Editing a nanobody against the flagellar export chaperone FliS

The target is the flagellar export chaperone FliS from Rhodospirillales.

Target sequence: MEMNAYRETLFDGAADIAWLTQGWRGLRLYGRKARAAILDGDAAAKAAMIHRADQLLNVMSGILDSSDASELGQRLMTLYTALRYDLLRANAENSLAALDDYESALARLDRDMIKSSESARLP

Starting nanobody, numbered sequentially along the chain: DVQLQASGGGSVQAGGSLRLSCVASQNISEFFFLGWYRQVPGSQRERVALINDFGTPYAGSVEGRFTISRDNAKNSIYLQMNNLKPEDSAVYYCRAQSFSSYWGQGTQVTVSS

Structure prediction before any mutation:
């Protein structure tokens, strides 16, 4: 199945600002759970939550590829890549500092993306 | 391939209640987004409710009257619809989504005055 067919399936009447912001809430939730797992010394829970966040980033990235030739889409793809790197560092090093970077980037994303999404329709 | 079977629709008078069910052929915990949509002939499908690990957003027109829920052991999601109005009449579809999106066959809800 071609990439366009996958993206078309993902956007089949479902994509809107509420869907997108729910995805971003998921990224924050899994980051917070990974932080709690590191603080509790629970390596299995840490790995599981970081994996869920990474999977969600893959879904969010796939949505953007099909719908946006703009600067916004390029910025989101760059940001999602950076978030995955922060999650990698957090997992490999039990790094709370990496999760701080991750959460800070998501906080800026929420403000910037909500504003941009309100002025431009997602596909 | 995932199959979704929707049921529980029917005809009720305004103010009545219905409970929709959707059974998936495999583990629903694999999906980031599960939900209910509805469609009136000649219109696009609209989101009614989603359920996921991070929230349960509702359409404004149904908030307070509809409740989405899930039972992972039964691979099922549900939509409890209370205080139904004629404008709630539609075909209701369940959906399971991650990279791919899967839809149930739909179940008709008809609310009469």
């Amino acid at each position: 199945m071609e990439m366009n067919a996958y993206r078309e399936t993902l956007f089949d009447g479902a994509a809107d600002i509420a869907w997108l912001t729910q995805g971003w809430r998921g990224l924050r939730l899994y980051g917070r759970k990974a932080r709690a797992a590191i603080l509790d010394g629970d390596a299995a829970a840490k790995a599981a939550m970081i994996h869920r966040a990474d999977q969600l980033l893959n879904v969010m990235s796939g949505i953007l590829d099909s719908s946006d030739a703009s600067e916004l889409g390029q910025r989101l793809m760059t940001l999602y890549t950076a978030l995955r790197y922060d999650l990698l560092r957090a997992n490999a090093e039990n790094s709370l500092a990496a999760l701080d970077d991750y959460e800070s980037a998501l906080a800026r994303l929420d403000r910037d993306m909500i504003k941009s999404s309100e002025s431009a329709r997602l596909p | 391939d995932v199959q979704l079977q929707a049921s529980g629709g029917g005809s009720v008078q305004a103010g009545g209640s219905l409970r929709l069910s959707c059974v998936a052929s495999q583990n629903i915990s694999e999906f980031f987004f599960l939900g209910w949509y509805r469609q009136v002939p000649g219109s696009q499908r609209e989101r009614v409710a989603l359920i996921n690990d991070f929230g349960t957003p509702y359409a404004g027109s149904v908030e307070g009257r509809f409740t989405i829920s899930r039972d992972n052991a039964k691979n099922s999601i549900y939509l409890q619809m209370n205080n139904l109005k004629p404008e709630d009449s539609a075909v209701y579809y369940c959906r399971a989504q991650s990279f791919s999106s899967y839809w149930g066959q739909g179940t008709q809800v008809t609310v009469s005055s």

All structures and effects described here come from computation, and none has been measured in an experiment.

1. What happens when D53K reverses a charge in the binder's CDR2 loop? The mutant is predicted to be strongly deleterious. In the starting design, our baseline, Asp53 forms a hydrogen bond with target Tyr30 and a salt bridge with target Arg52. With lysine, the binder cannot be placed reliably on the target. A likely reason is that a positive side chain now faces a positive arginine, turning attraction into repulsion.

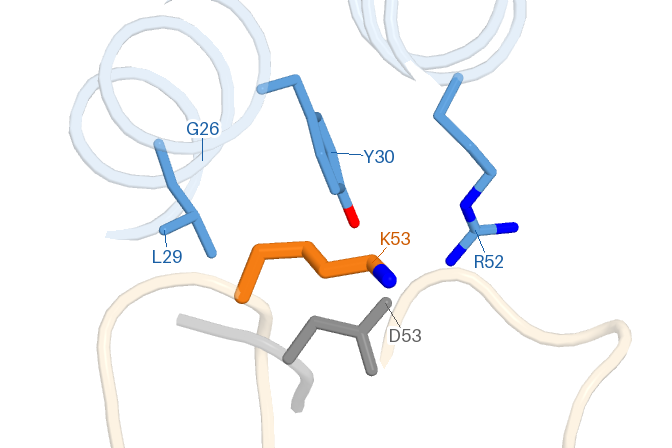
D53K laid onto the baseline pose, with the old side chain in gray, the new one in orange, and target Gly26, Leu29, Tyr30 and Arg52 in blue. These views use one predicted model apiece and draw its polar contacts as dashes; the text counts only contacts that most of the models share.

2. How does R95F, which trades a charge for an aromatic ring in CDR3, fare? It is predicted to be beneficial and becomes the baseline. Arg95 only grazes target Leu10 and Asp12, and Phe95 has no consistent partner on the target. Elsewhere, the backbone of binder Gly55 gains a hydrogen bond to target Gln22, and binder Gln97 reaches target Val59. Meanwhile, binder Asp53 loses its bond to target Tyr30, and binder Phe54 leaves target Leu56. The benefit seems indirect, perhaps arising from how the loops settle.

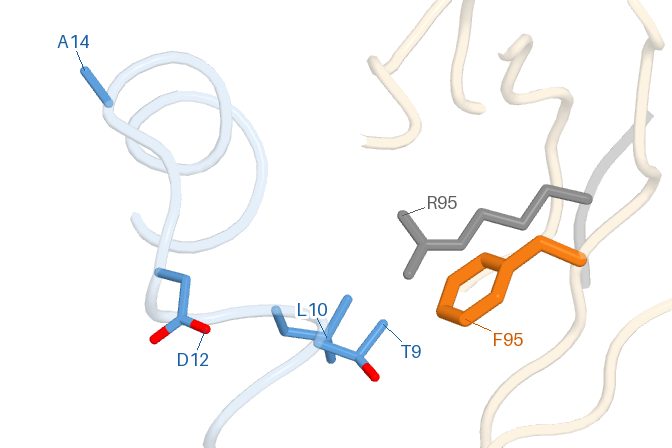
R95F, shown with target Thr9, Leu10, Asp12 and Ala14.

3. What does another ring in CDR3, from Q97F, do? The predicted effect is strongly deleterious. Gln97 hydrogen-bonds to target Trp19 while lying against both that residue and target Val59, and the mutant has no dependable docking arrangement. Phenylalanine cannot supply the amide's hydrogen bond, and its rigid ring may also fit this space poorly.

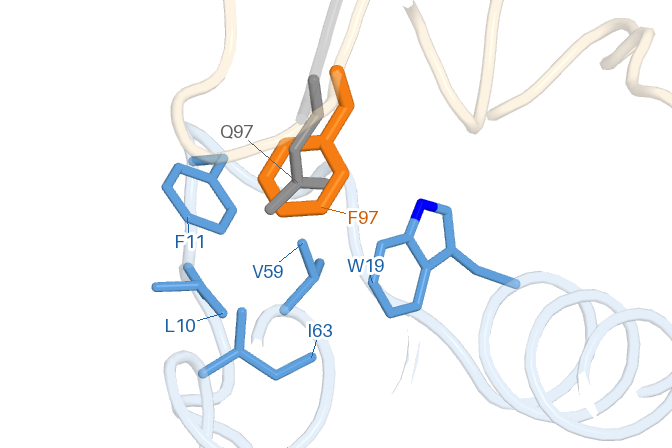
Q97F among target Leu10, Phe11, Trp19, Val59 and Ile63.

4. Suppose F33L makes a CDR1 side chain smaller but keeps it hydrophobic: what follows? This mutant is predicted to be highly deleterious. Phe33 rests against target Trp19, Gly23 and Leu56, whereas leucine yields no trustworthy model of the complex. Hydrophobic character alone appears insufficient, and the site probably needs the reach and flat face of the ring.

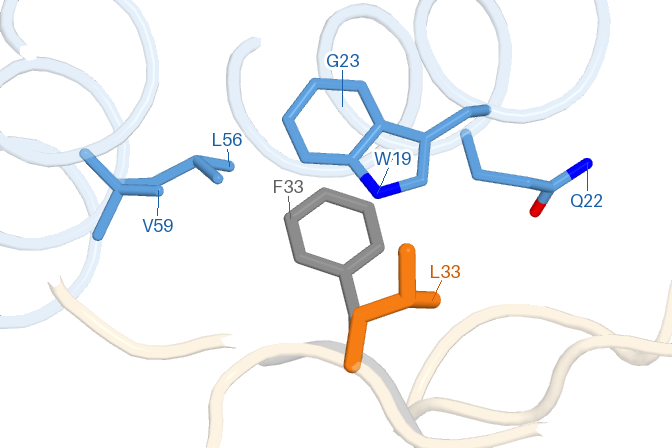
F33L beside target Trp19, Gln22, Gly23, Leu56 and Val59.

5. What comes of enlarging a small CDR3 residue with S101F? The edit is predicted to be deleterious. Ser101 makes no lasting contact with the target, while Phe101 lies against target Tyr6 and Leu10. These added contacts do not explain the decline, though the bulky ring may carry a cost in fit. Touching more of the target does not by itself improve a design.

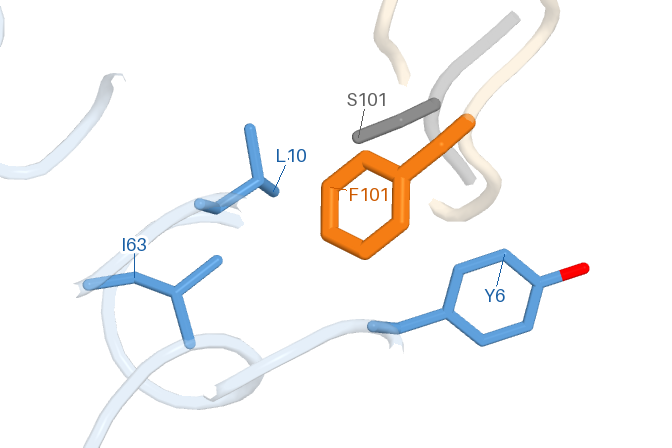
S101F with target Tyr6, Leu10 and Ile63.

6. How does the interface respond to F32T in CDR1? A strongly deleterious effect is predicted. Phe32 spans a helical patch formed by target Tyr30, Arg52, Gln55, Leu56 and Val59, and with threonine the binder's position becomes uncertain. A short, branched, partly polar side chain presumably cannot cover the surface that the ring does.

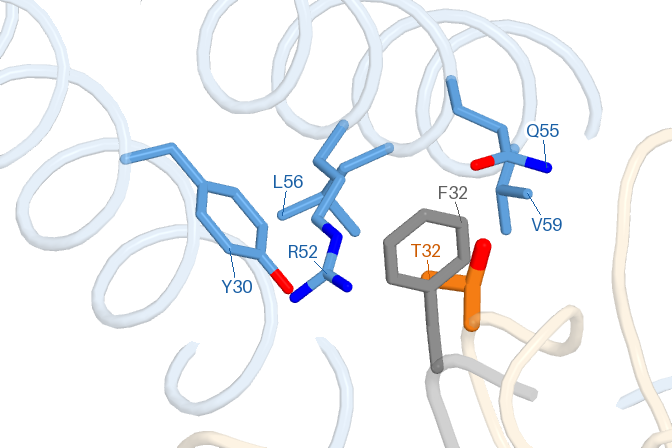
F32T facing target Tyr30, Arg52, Gln55, Leu56 and Val59.

7. And if F33N puts a polar amide at the neighboring binder position? This too is predicted to be strongly deleterious. No reliable complex emerges once Phe33 is taken from its place against target Trp19, Gly23 and Leu56. Since nonpolar leucine and polar asparagine both fare badly, the missing ring is a likelier explanation than polarity alone.

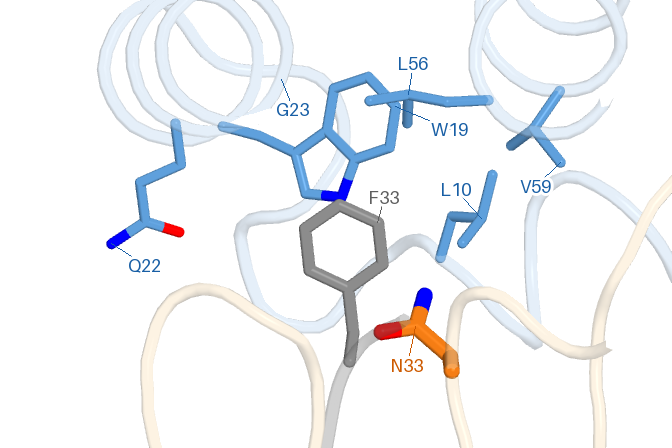
F33N with target Leu10, Trp19, Gln22, Gly23, Leu56 and Val59.

8. What should we expect from S101V, which brings a compact hydrophobic group to CDR3? The mutant is predicted to be neutral, so the baseline keeps serine. Val101 meets target Leu10, where Ser101 has no regular contact. The position seems to accept valine more easily than phenylalanine, but reaching target Leu10 brings no net reward in either mutant.

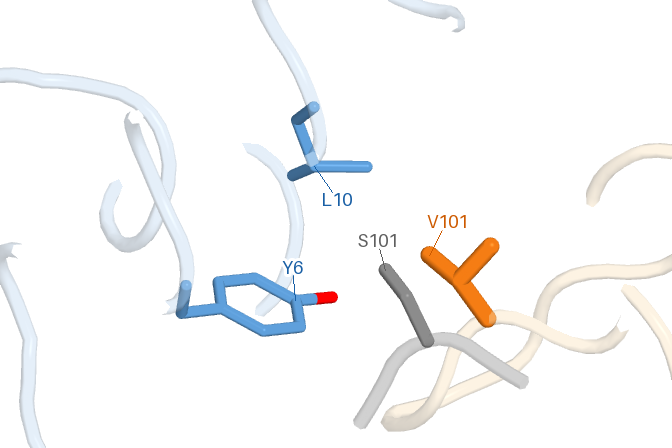
S101V near target Tyr6 and Leu10.

9. Where does F99K, replacing a CDR3 ring with a flexible, charged chain, take the design? It is predicted to be beneficial, and Lys99 joins Phe95 in the baseline. Phe99 sits against target Asn58, whereas Lys99 merely brushes target Val59. Over in CDR1, the backbone of binder Glu30 gains a hydrogen bond to target Arg52. The lysine forms no salt bridge with the target, so the gain may come from a small adjustment that removing the ring allows.

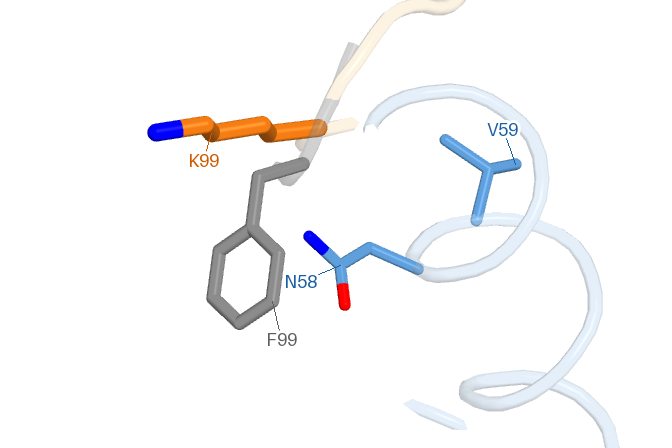
F99K alongside target Asn58 and Val59.

10. What difference does D53E make by lengthening the CDR2 acid? Its predicted effect is neutral, and aspartate stays. In the present baseline, Asp53 only skims target Leu29 and Tyr30. Glu53 presses against both, hydrogen-bonds to that tyrosine and forms a salt bridge with target Lys33, but the backbone of binder Ser29 loses its bond to target Arg52. Gains and loss may cancel. Taken with D53K, this suggests that the basic surroundings accept either acid and disfavor a positive charge.

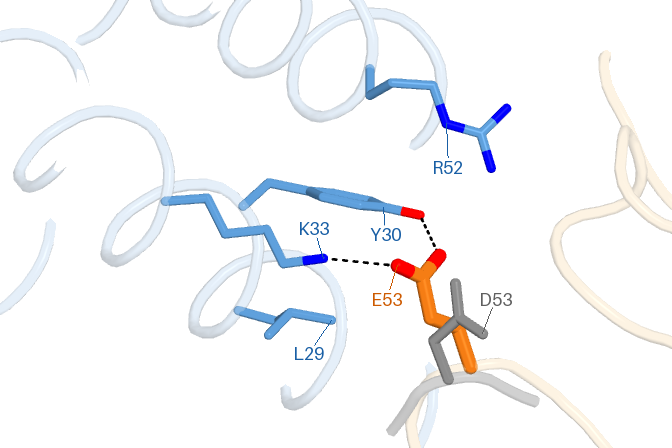
D53E with target Leu29, Tyr30, Lys33 and Arg52.

11. What happens when P57Y exchanges a CDR2 proline for tyrosine? The edit is predicted to be highly deleterious. Pro57 nestles against target Ala18 and Gln22, and the mutant finds no well-defined placement. Tyrosine may be too large for this spot, and the exchange also removes proline's restraint on the backbone, which could be holding the loop in shape.

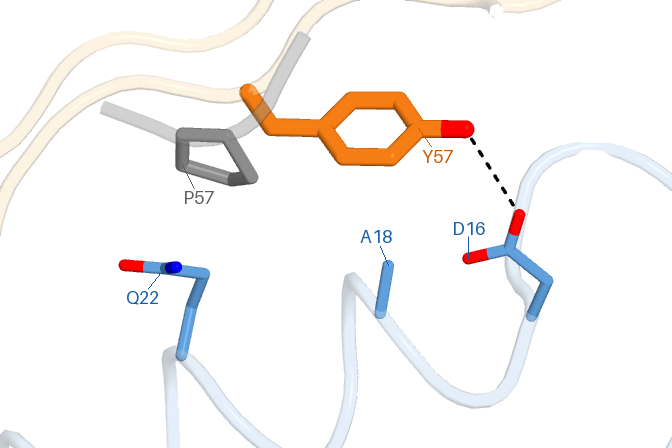
P57Y next to target Asp16, Ala18 and Gln22.

12. How does L50R, placing a long, positive side chain at the base of CDR2, turn out? It is predicted to be strongly deleterious. Leu50 makes a hydrophobic contact with target Trp19, and with arginine the complex can no longer be modelled with confidence. Arginine can stack on tryptophan in some settings, but here the cost of shielding its charge from water probably outweighs any such attraction.

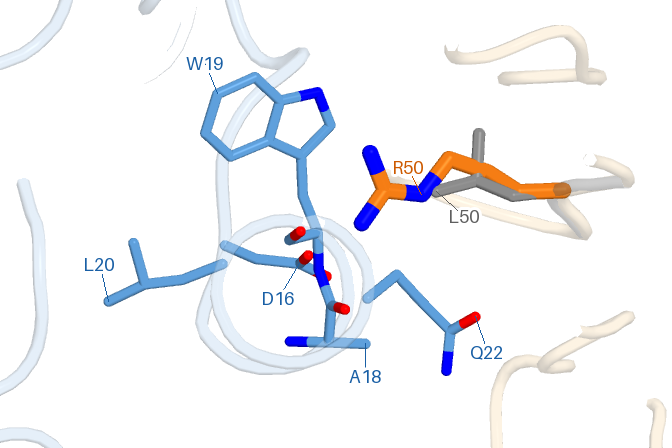
L50R laid onto the baseline pose, with target Asp16, Ala18, Trp19, Leu20 and Gln22.

13. What if F54G removes a CDR2 side chain altogether? The predicted result is deleterious. Phe54 lies across target Gln22, Arg25, Gly26 and Tyr30, with a backbone hydrogen bond to that arginine, while Gly54 keeps only faint contact with target Gln22, Arg25 and Gly26. Binder Asn52 now leans on target Gln22 and bonds to its backbone, and binder Asp53 regains its bond to target Tyr30. However, binder Ser29 and Glu30 lose their backbone bonds to target Arg52, and binder Phe32 parts from target Tyr30. The neighbors apparently cannot make up for a ring that covers the space over the target's glycine.

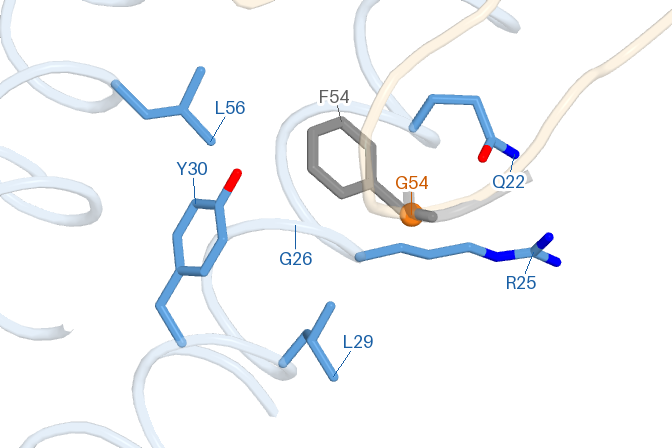
F54G against target Gln22, Arg25, Gly26, Leu29, Tyr30 and Leu56.

14. What does proline's small, saturated ring do in CDR1 through F33P? This mutant is predicted to be strongly deleterious. Phe33 in this baseline contacts target Trp19, Gln22, Gly23 and Leu56, and proline leaves the docking unresolved. It may distort the backbone, but the simplest reading, shared with leucine and asparagine, is that none replaces the broad aromatic surface.

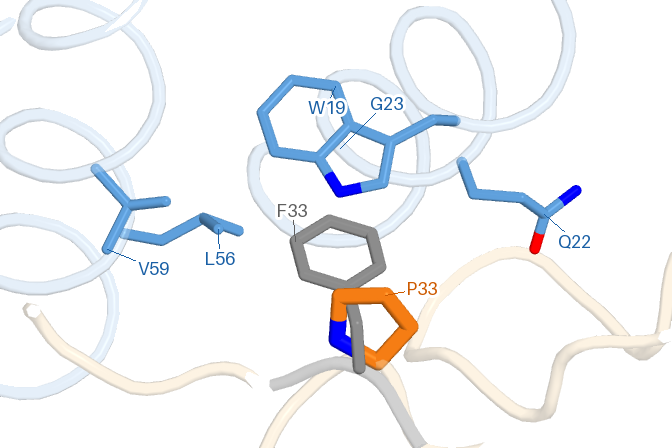
F33P laid onto the baseline pose, with target Trp19, Gln22, Gly23, Leu56 and Val59.

15. How does CDR2 take to the flexible, charged side chain of P57K? A highly deleterious outcome is predicted. Lys57 keeps proline's contacts with target Ala18 and Gln22 and adds target Trp19, but the binder shifts. Its framework Arg47 meets target Trp19 and its Phe54 meets target Leu29, while its Phe33 loses target Trp19 and its Gly55 loses the backbone bond to target Gln22. Together with P57Y, this suggests that compact, rigid proline helps keep the binder seated.

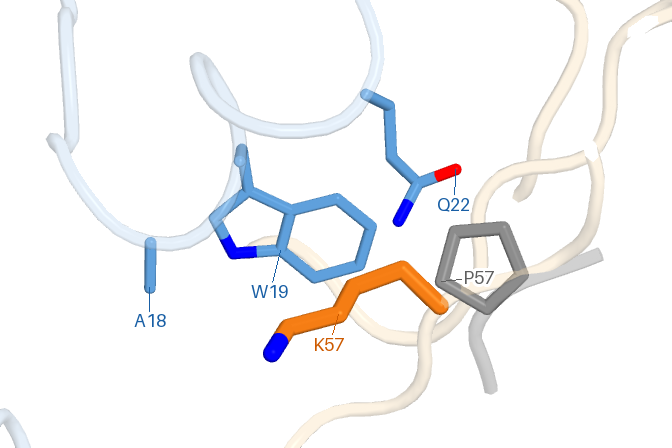
P57K with target Ala18, Trp19 and Gln22.

16. What results when L50W sets a large aromatic side chain at the base of CDR2? The edit is predicted to be beneficial and enters the baseline. Leu50 touches only target Trp19, whereas Trp50 also covers target Ala18 and Gln22. The backbone of binder Phe31 gains a hydrogen bond to target Arg52, and binder Asp53 recovers its bond to target Tyr30 and its salt bridge to target Arg52. In exchange, binder Phe33 gives up target Gly23 and Leu56, and binder Gly55 loses its bond to target Gln22. The contrast with arginine suggests that there is room here for a large side chain if it is uncharged and mostly nonpolar.

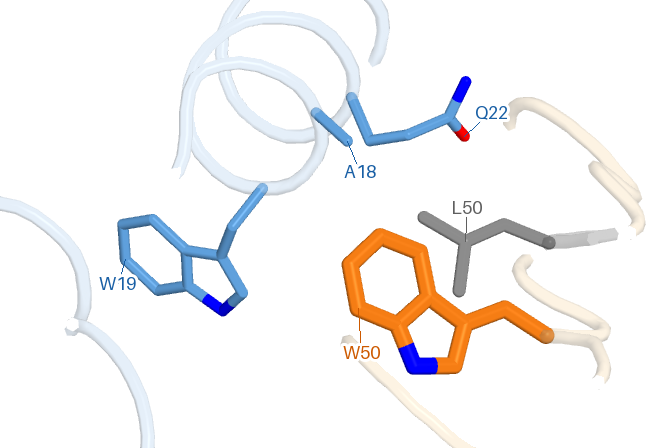
L50W beside target Ala18, Trp19 and Gln22.

The best design overall is R95F+F99K+L50W. Together these edits are predicted to be strongly beneficial relative to the start, and the interface is modelled with confidence.

Final nanobody: DVQLQASGGGSVQAGGSLRLSCVASQNISEFFFLGWYRQVPGSQRERVAWINDFGTPYAGSVEGRFTISRDNAKNSIYLQMNNLKPEDSAVYYCFAQSKSSYWGQGTQVTVSS

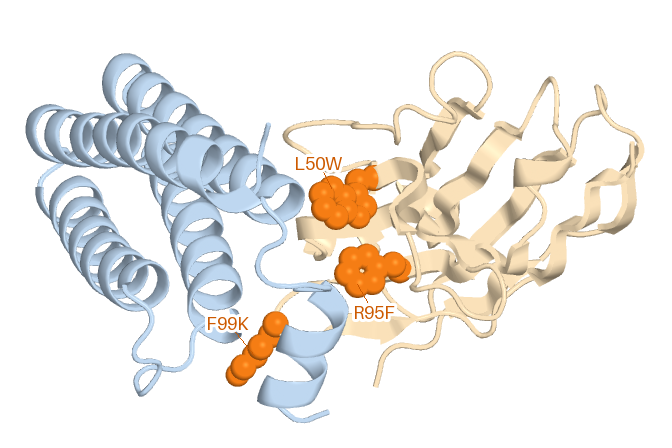
The whole final complex, with the target in pale blue, the binder in pale orange and the side chains that differ from the start as orange spheres.

What, then, does this target want from a binder? The predictions favor aromatic side chains laid across its helices: binder Phe32 on the patch around target Leu56 and Val59, binder Phe33 and Trp50 against target Trp19 and Gln22, and binder Phe54 over target Gly26. Polar contacts complete the fit. Binder Gln97 hydrogen-bonds to target Trp19, an acid at binder position 53 engages target Tyr30 and a nearby basic residue, and the backbone of binder Ser29, Glu30 and Phe31 holds target Arg52. Proline is preferred at binder position 57, and the binder's Phe95 and Lys99 are favored despite making little direct contact.

The predictions argue against shrinking the binder's rings at 32, 33 and 54, placing a positive charge at 50, 53 or 57, or introducing a bulky ring at 57, 97 or 101. They also favor judging each edit by the whole interface, because a side chain can gain contacts while the design as a whole stays level or declines.